User: The target is a PadR family transcriptional regulator from Actinomycetota, possibly one domain of it: MGDGQVWPVEWVRAVLPLAVLRAIETGATYGYAIAARLEQSGLGTVKGGTLYPLLGRLQDAELLEAEWRAGEGGPGRKHYELTAAGRRMLRDHSERWERFTSLMQSHLLNTTKERDD

The starting binder is a 71-residue minibinder: SSNLMSKKEMEEFLEFVNDVLKEIEEQEKNGEISKEEAKEDKKALFAFFKDGMKNQLFLLLQEAEEEEEEQ

A model of the two together, with the target as the first chain:
Amino acid sequence: MGDGQVWPVEWVRAVLPLAVLRAIETGATYGYAIAARLEQSGLGTVKGGTLYPLLGRLQDAELLEAEWRAGEGGPGRKHYELTAAGRRMLRDHSERWERFTSLMQSHLLNTTKERDD
Amino acid sequence: SSNLMSKKEMEEFLEFVNDVLKEIEEQEKNGEISKEEAKEDKKALFAFFKDGMKNQLFLLLQEAEEEEEEQ
């Protein structure tokens, strides 16, 4: 049910740091490839105006490292990889996200489920 | 091949950065981000731009030094 679905901007922005780290972890190492992977995962079109500032902030936080490389990668030619801290954050926050979403689903849908015993 | 960007590649890089800047400004105008968020995003974009330009400038200066030594 994700095809053609438009999510609230605030929802997408909240999950993007984790989604970007995961995309990089799975092999999307250039900005264009990262954006494509995120769109394929159902987040919709992630514009460069959102993605590149985020990549910079993740790099500044030392969750990513980057280098300019010759060859492919388009106009940026910047190759991104997770640091050890980035991999830890991805793991830890993914586990917390699972718990958080379970709690919120229960809270938001509790009045519509009625069978809580 | 060389890590130095060609003139065409540099022009594409500059146009790309400009396009990203315009998108940030549109996001602010459309209310997708606040004025403060747009300011932070532009700061991050400038850091990305500066990093790329610094890399390019370093390579150009190295090339100029090599040319002087060969003369």
């Amino acid at each position: 049910m994700g095809d053609g679905q438009v999510w609230p901007v605030e929802w997408v922005r909240a999950v993007l740091p984790l989604a970007v780290l995961r995309a990089i972890e799975t092999g999307a190492t250039y900005g264009y490839a990262i954006a494509a992977r995120l769109e394929q995962s159902g987040l919709g079109t992630v514009k460069g105006g959102t993605l590149y500032p985020l990549l910079g902030r993740l790099q500044d936080a030392e969750l990513l490292e980057a280098e300019w490389r010759a060859g492919e990668g388009g106009p940026g030619r910047k190759h991104y990889e997770l640091t050890a801290a980035g991999r830890r954050m991805l793991r830890d926050h993914s586990e917390r996200w699972e718990r958080f979403t379970s709690l919120m689903q229960s809270h938001l849908l509790n009045t519509t489920k009625e069978r809580d015993d | 091949s060389s890590n130095l960007m060609s003139k065409k590649e540099m022009e594409e890089f500059l146009e790309f950065v400009n396009d990203v800047l315009k998108e940030i400004e549109e996001q602010e105008k459309n209310g997708e981000i606040s004025k403060e968020e747009a300011k932070e995003d532009k700061k991050a974009l400038f850091a990305f731009f500066k990093d790329g330009m610094k890399n390019q400038l370093f390579l150009l200066l190295q090339e100029a030094e090599e040319e002087e030594e060969e003369q």

Where do they meet?

Advisor: Two binder helices cover a target surface that includes a helical stretch from Gly48 to Asp60, strand residues Trp68 and Lys78, and the loop around Pro75. All structures and binding outcomes here are computed, not measured. Each variant edits the binder and is compared with the parent sequence, the best design so far.

User: Ala44, in the second helix, touches target Pro53. What happens to binding with A44Y?

Advisor: Predicted binding improves greatly, and this becomes the parent sequence. Tyr44 covers target Pro53, Gly56, Arg57 and Asp60, and hydrogen-bonds to Asp60. Its ring probably fills space that alanine leaves empty over the glycine.

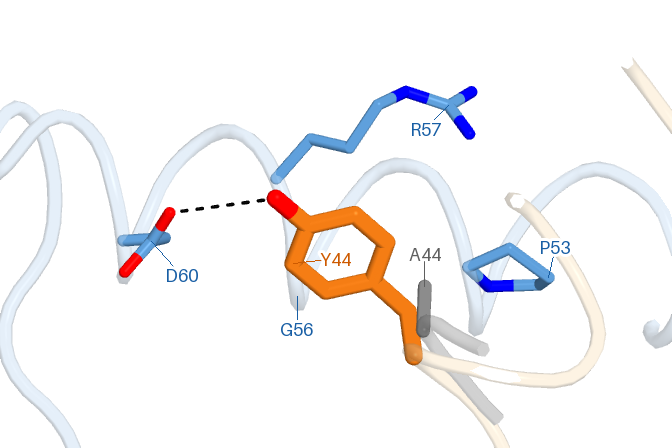
A44Y beside target Pro53, Gly56, Arg57 and Asp60, with the old side chain gray, the new orange and the target blue. In every panel, a dashed line is a polar contact in that particular model; some don't hold up in repeat predictions, and the text doesn't count them.

User: Gln27 hydrogen-bonds to target Thr50, Tyr44 to Asp60, and Phe48 lies against target Tyr52, Trp68 and Lys78. Is Q27E+Y44A+F48W an improvement?

Advisor: No, a large predicted regression. Glu27 and Ala44 lose those bonds, while Trp48 bonds to target Tyr80 but leaves Trp68. Undoing the tyrosine's gain is probably part of the cost.

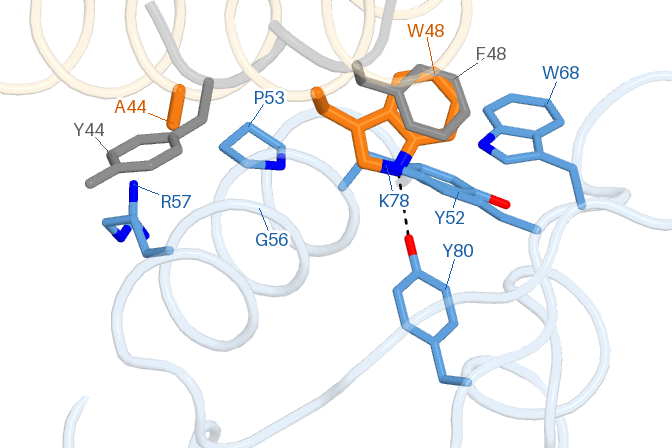
F48W and Y44A near target Tyr52, Pro53, Trp68 and Tyr80.

User: Phe13 contacts target Trp68 and Pro75, Glu23 bonds to the target backbone at Gly48 and Gly49, and Glu32 pairs with target Arg13. Does F13Y+E23Y+E32Q help or spoil binding?

Advisor: It is predicted to spoil it badly. Tyr13 keeps its neighbors, but the backbone bonds and salt bridge disappear. Both glutamates may matter, since their replacements do not reproduce those polar links.

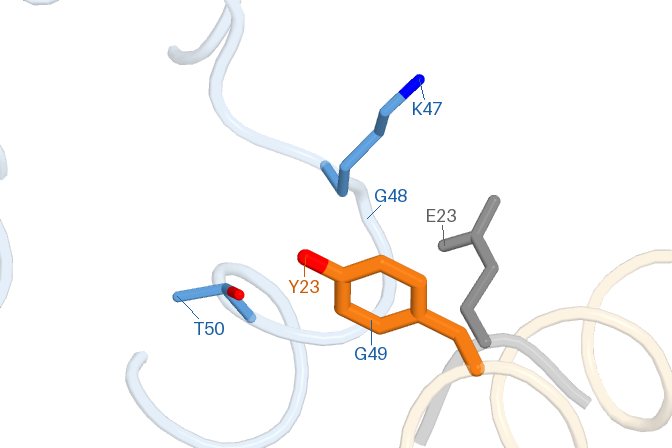
E23Y beside target Lys47, Gly48, Gly49 and Thr50.

User: Asp41 forms a salt bridge with target Arg57. What about F13Y+D41E+Y44F, which also changes the rings at target Trp68 and Asp60?

Advisor: Binding probably deteriorates sharply. Glu41 keeps the bridge, but Phe44 lacks the hydroxyl that bonds to Asp60, and Tyr13 leaves target Pro75. Either loss could contribute.

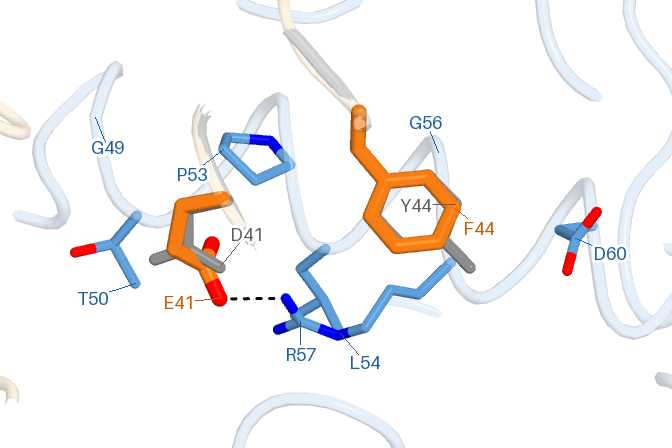
Y44F and D41E near target Pro53, Arg57 and Asp60.

User: Ile24 rests on target Gly49, while Asp41 and Tyr44 engage target Arg57 and Asp60. Does I24W+D41S+Y44Q improve matters?

Advisor: No, the prediction is far worse. Trp24 bonds to the Gly49 backbone and Gln44 still bonds to Asp60, but Ser41 loses the salt bridge and Glu23 its bond to target Gly48. Keeping the Asp60 bond is apparently not enough.

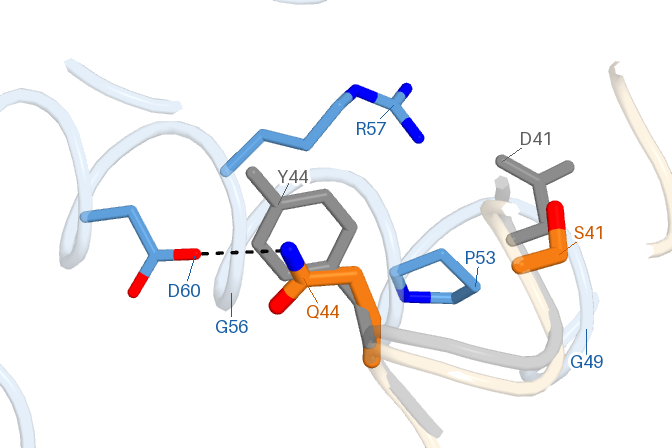
Y44Q and D41S near target Pro53, Arg57 and Asp60.

User: Ser2 and Asn3 graze target Ala70, and Phe16 meets target Tyr32, Tyr52 and Pro75. Does S2R+N3L+F16M help or hurt?

Advisor: Neither, by prediction, so the parent sequence stays. Met16 retains only Tyr52, while Leu3 settles against target Arg69 and Ala70, and Val20 reaches Tyr52. Gains and losses may cancel.

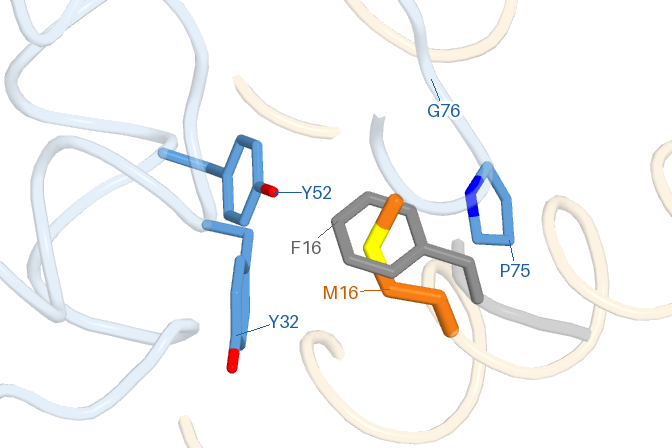
F16M among target Tyr32, Tyr52 and Pro75.

User: Met5 has no steady partner, Val20 touches target Gly48, and Phe48 meets target Tyr52, Trp68 and Lys78. What follows from M5F+V20Q+F48M?

Advisor: Modelled binding falls steeply. Phe5 reaches target Arg77 and Gln20 bonds to the target's Gly49 backbone, but Met48 holds only Tyr52. A flexible chain may fill this hollow less well than a ring.

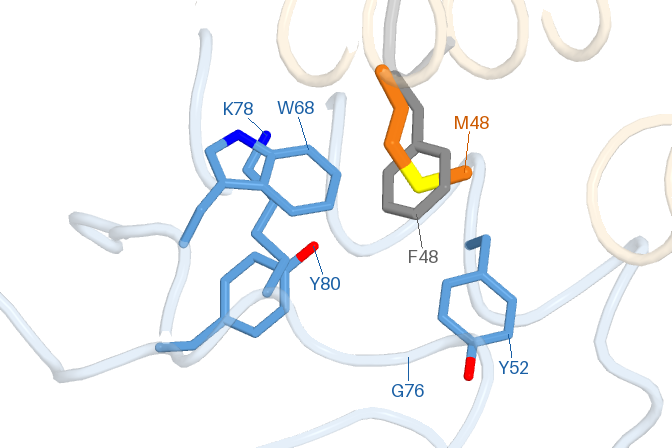
F48M among target Tyr52, Trp68 and Lys78.

User: Is F48R alone, replacing that same ring, an improvement?

Advisor: No, a predicted regression. Arg48 keeps all three neighbors and bonds to target Tyr80, yet it puts a positive charge beside target Lys78, which may outweigh the new bond.

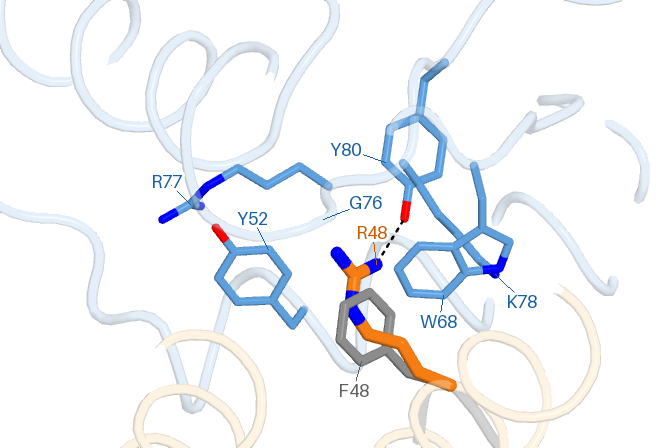
F48R near target Tyr52, Trp68, Lys78 and Tyr80.

User: Gln27 hydrogen-bonds to target Thr50. Does Q27M strengthen or weaken binding?

Advisor: It is expected to do neither, and is not kept. Met27 rests on target Gly49, and Glu32 gains a salt bridge to target Lys47. The Thr50 bond seems replaceable.

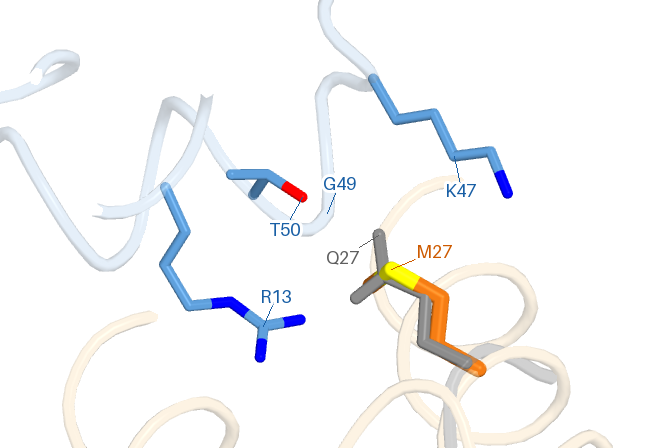
Q27M near target Arg13, Lys47, Gly49 and Thr50.

User: Glu9 has no steady partner in the parent sequence, Phe16 spans target Tyr32, Tyr52 and Pro75, and Ile24 touches target Gly49. What does E9L+F16L+I24L do?

Advisor: Binding probably deteriorates. Leu9 reaches target Gly74 and Pro75, but Leu16 keeps only Tyr52 and Leu24 scarcely meets Gly49. Looser packing along the first helix may be responsible.

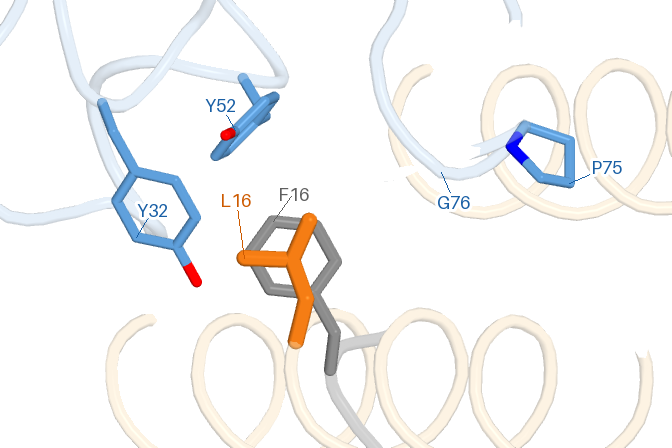
F16L among target Tyr32, Tyr52 and Pro75.

User: Glu9 is free, Glu12 brushes target Pro75, and Asp51 bonds to target Trp68 and pairs with Lys78. Is E9S+E12M+D51Q better?

Advisor: No, it is predicted to be much worse. Ser9 and Met12 contact Pro75, which Phe16 leaves, and Gln51 loses both polar links. That loss is a plausible cause, though not isolated.

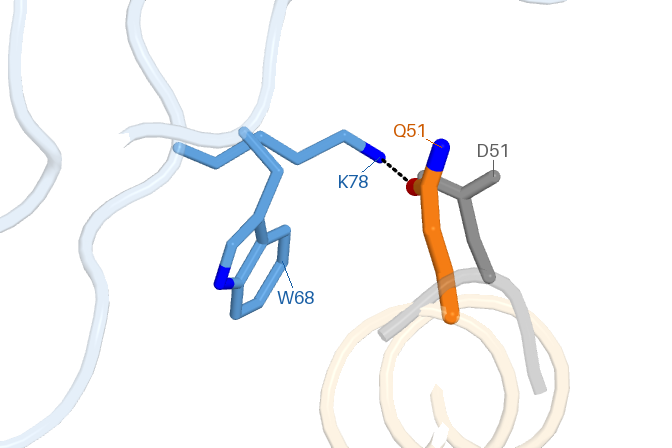
D51Q beside target Trp68 and Lys78.

User: Met5 is free, Ile24 touches target Gly49, and Gln27 bonds to target Thr50. Does M5L+I24Q+Q27Y help or harm?

Advisor: It harms predicted binding considerably. Leu5 stays free, Gln24 only skims Gly49, Tyr27 trades its bond for contact with Gly49, and Phe13 leaves target Trp68. Since Q27M loses the same bond harmlessly, weaker packing is the likelier explanation.

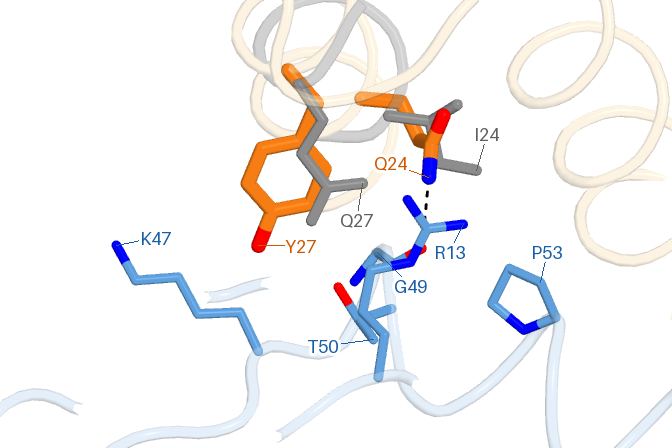
Q27Y and I24Q near target Gly49, Thr50 and Pro53.

User: Asn3 grazes target Ala70, Phe16 spans target Tyr32, Tyr52 and Pro75, and Val20 touches target Gly48. What happens with N3Q+F16M+V20F?

Advisor: Binding probably improves, and this becomes the parent sequence. Gln3 meets Ala70, Met16 keeps Tyr32, and Phe20 covers target Gly48, Gly49 and Tyr52. Gln27 also gains a bond to target Arg13. Glycines let a ring lie close to the backbone, which may help, but the three edits share the credit.

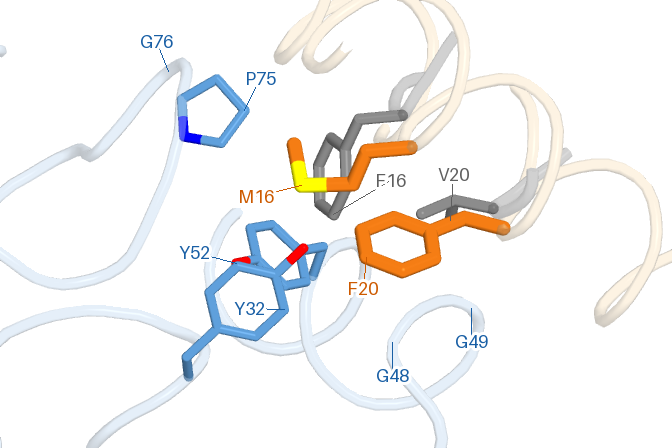
F16M and V20F near target Tyr32, Gly48, Gly49 and Tyr52.

User: Ile24 still rests on target Gly49. Is I24V an improvement?

Advisor: No, predicted binding is neither better nor worse, so isoleucine stays. Val24 keeps the contact, suggesting that a smaller branched side chain suffices.

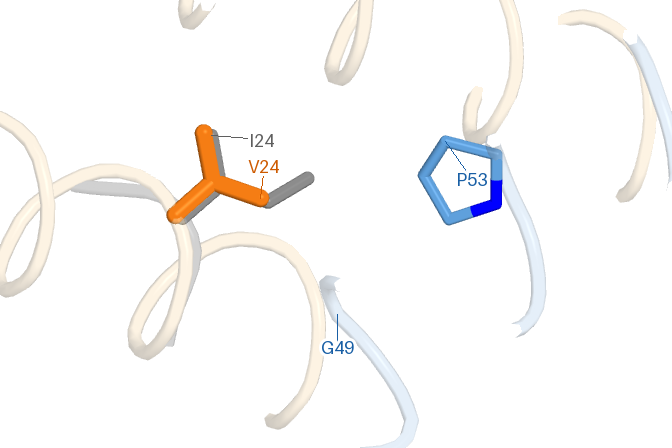
I24V beside target Gly49 and Pro53.

User: Phe20 covers target Gly48, Gly49 and Tyr52. Which way does F20I move binding?

Advisor: Downward, in the prediction. Ile20 misses Gly49, and Gln27 loses its bond to target Arg13. This single edit supports the idea that a broad, flat ring suits the glycine patch.

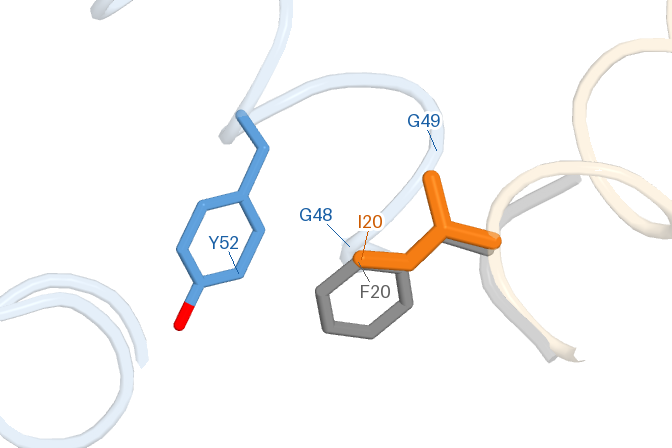
F20I beside target Gly48, Gly49 and Tyr52.

User: Glu9 and Glu12 lie by target Pro75, and Asp51 engages target Trp68 and Lys78. What comes of E9D+E12R+D51A?

Advisor: Binding probably deteriorates greatly. All three new residues make only glancing contact, and Glu32 loses its bridge to target Arg13. Alanine's side chain cannot bond to Trp68, which may explain part of the drop.

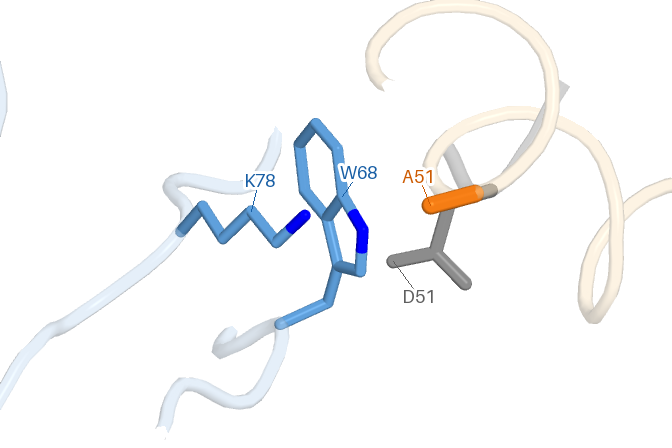
D51A beside target Trp68 and Lys78.

User: Does D51S alone improve on that aspartate's links to target Trp68 and Lys78?

Advisor: No, computed binding is about level, and aspartate stays. Ser51 loses the salt bridge but bonds to Trp68 through both side chain and backbone. Bonding to Trp68 may therefore matter more than charge.

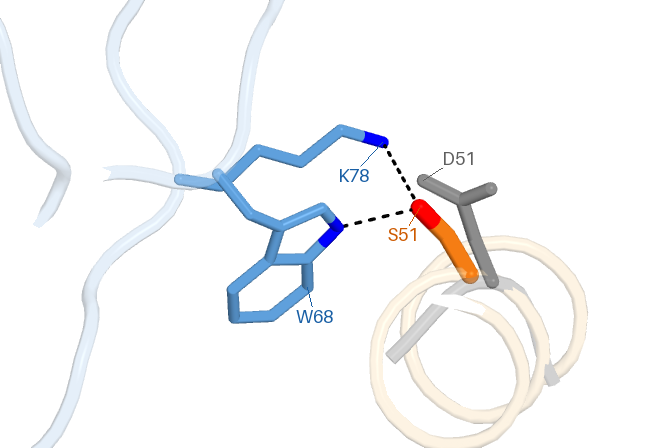
D51S beside target Trp68 and Lys78.

User: Phe48 sits among target Tyr52, Trp68 and Lys78. Does F48Y help or hinder?

Advisor: Neither, according to the prediction, so phenylalanine stays. Tyr48 keeps the same neighbors, apparently because the ring does the work and the hydroxyl adds little.

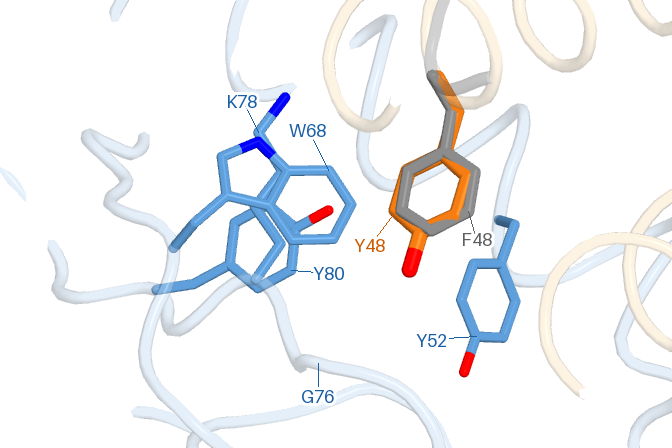
F48Y among target Tyr52, Trp68 and Lys78.

User: Gly52 of the binder just brushes target Trp68. What happens with G52A?

Advisor: Binding probably stays level, and the edit is not kept. Ala52 presses against Trp68 while Phe13 loses it, so one contact may simply replace another.

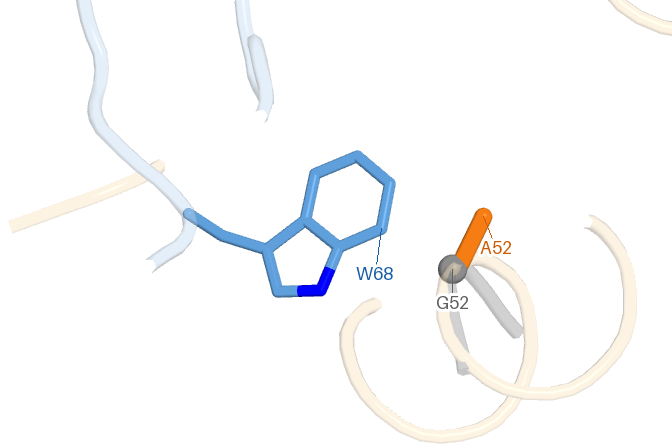
G52A beside target Trp68.

User: Which design is best overall?

Advisor: The one carrying N3Q+F16M+V20F+A44Y, with a confidently modelled interface and far better predicted binding than the start: SSQLMSKKEMEEFLEMVNDFLKEIEEQEKNGEISKEEAKEDKKYLFAFFKDGMKNQLFLLLQEAEEEEEEQ

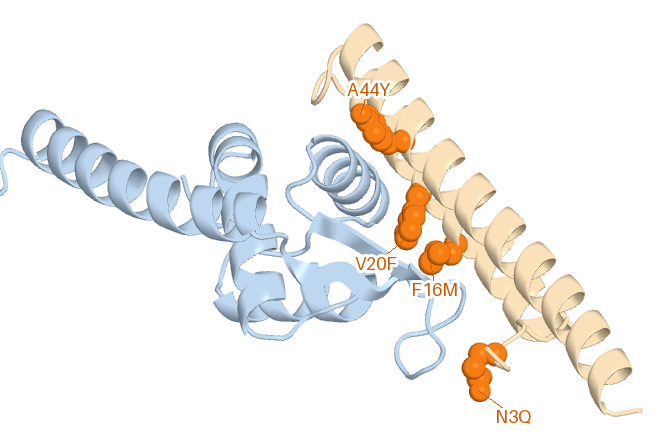
The final complex, target pale blue and binder pale orange, with side chains that differ from the start as orange spheres.

User: What does this target want from a binder?

Advisor: The predictions favor aromatic rings at three binder positions: Tyr44 over target Pro53 and Gly56, bonding to Asp60; Phe20 across target Gly48, Gly49 and Tyr52; and phenylalanine or tyrosine at 48, between target Tyr52, Trp68 and Lys78. Binder position 51 suits a small hydrogen-bonding partner for Trp68, aspartate or serine. Position 24 accepts isoleucine or valine, and 27 tolerates methionine.

Binder Phe13, Glu23, Glu32 and Asp41 seem worth keeping, for packing on target Trp68, bonding to the glycine backbone, and pairing with target Arg13 and Arg57 respectively, though they change only alongside other edits. The predictions argue against alanine at 44, isoleucine at 20, arginine at 48, and combinations that give up established polar links for new contacts at the edges.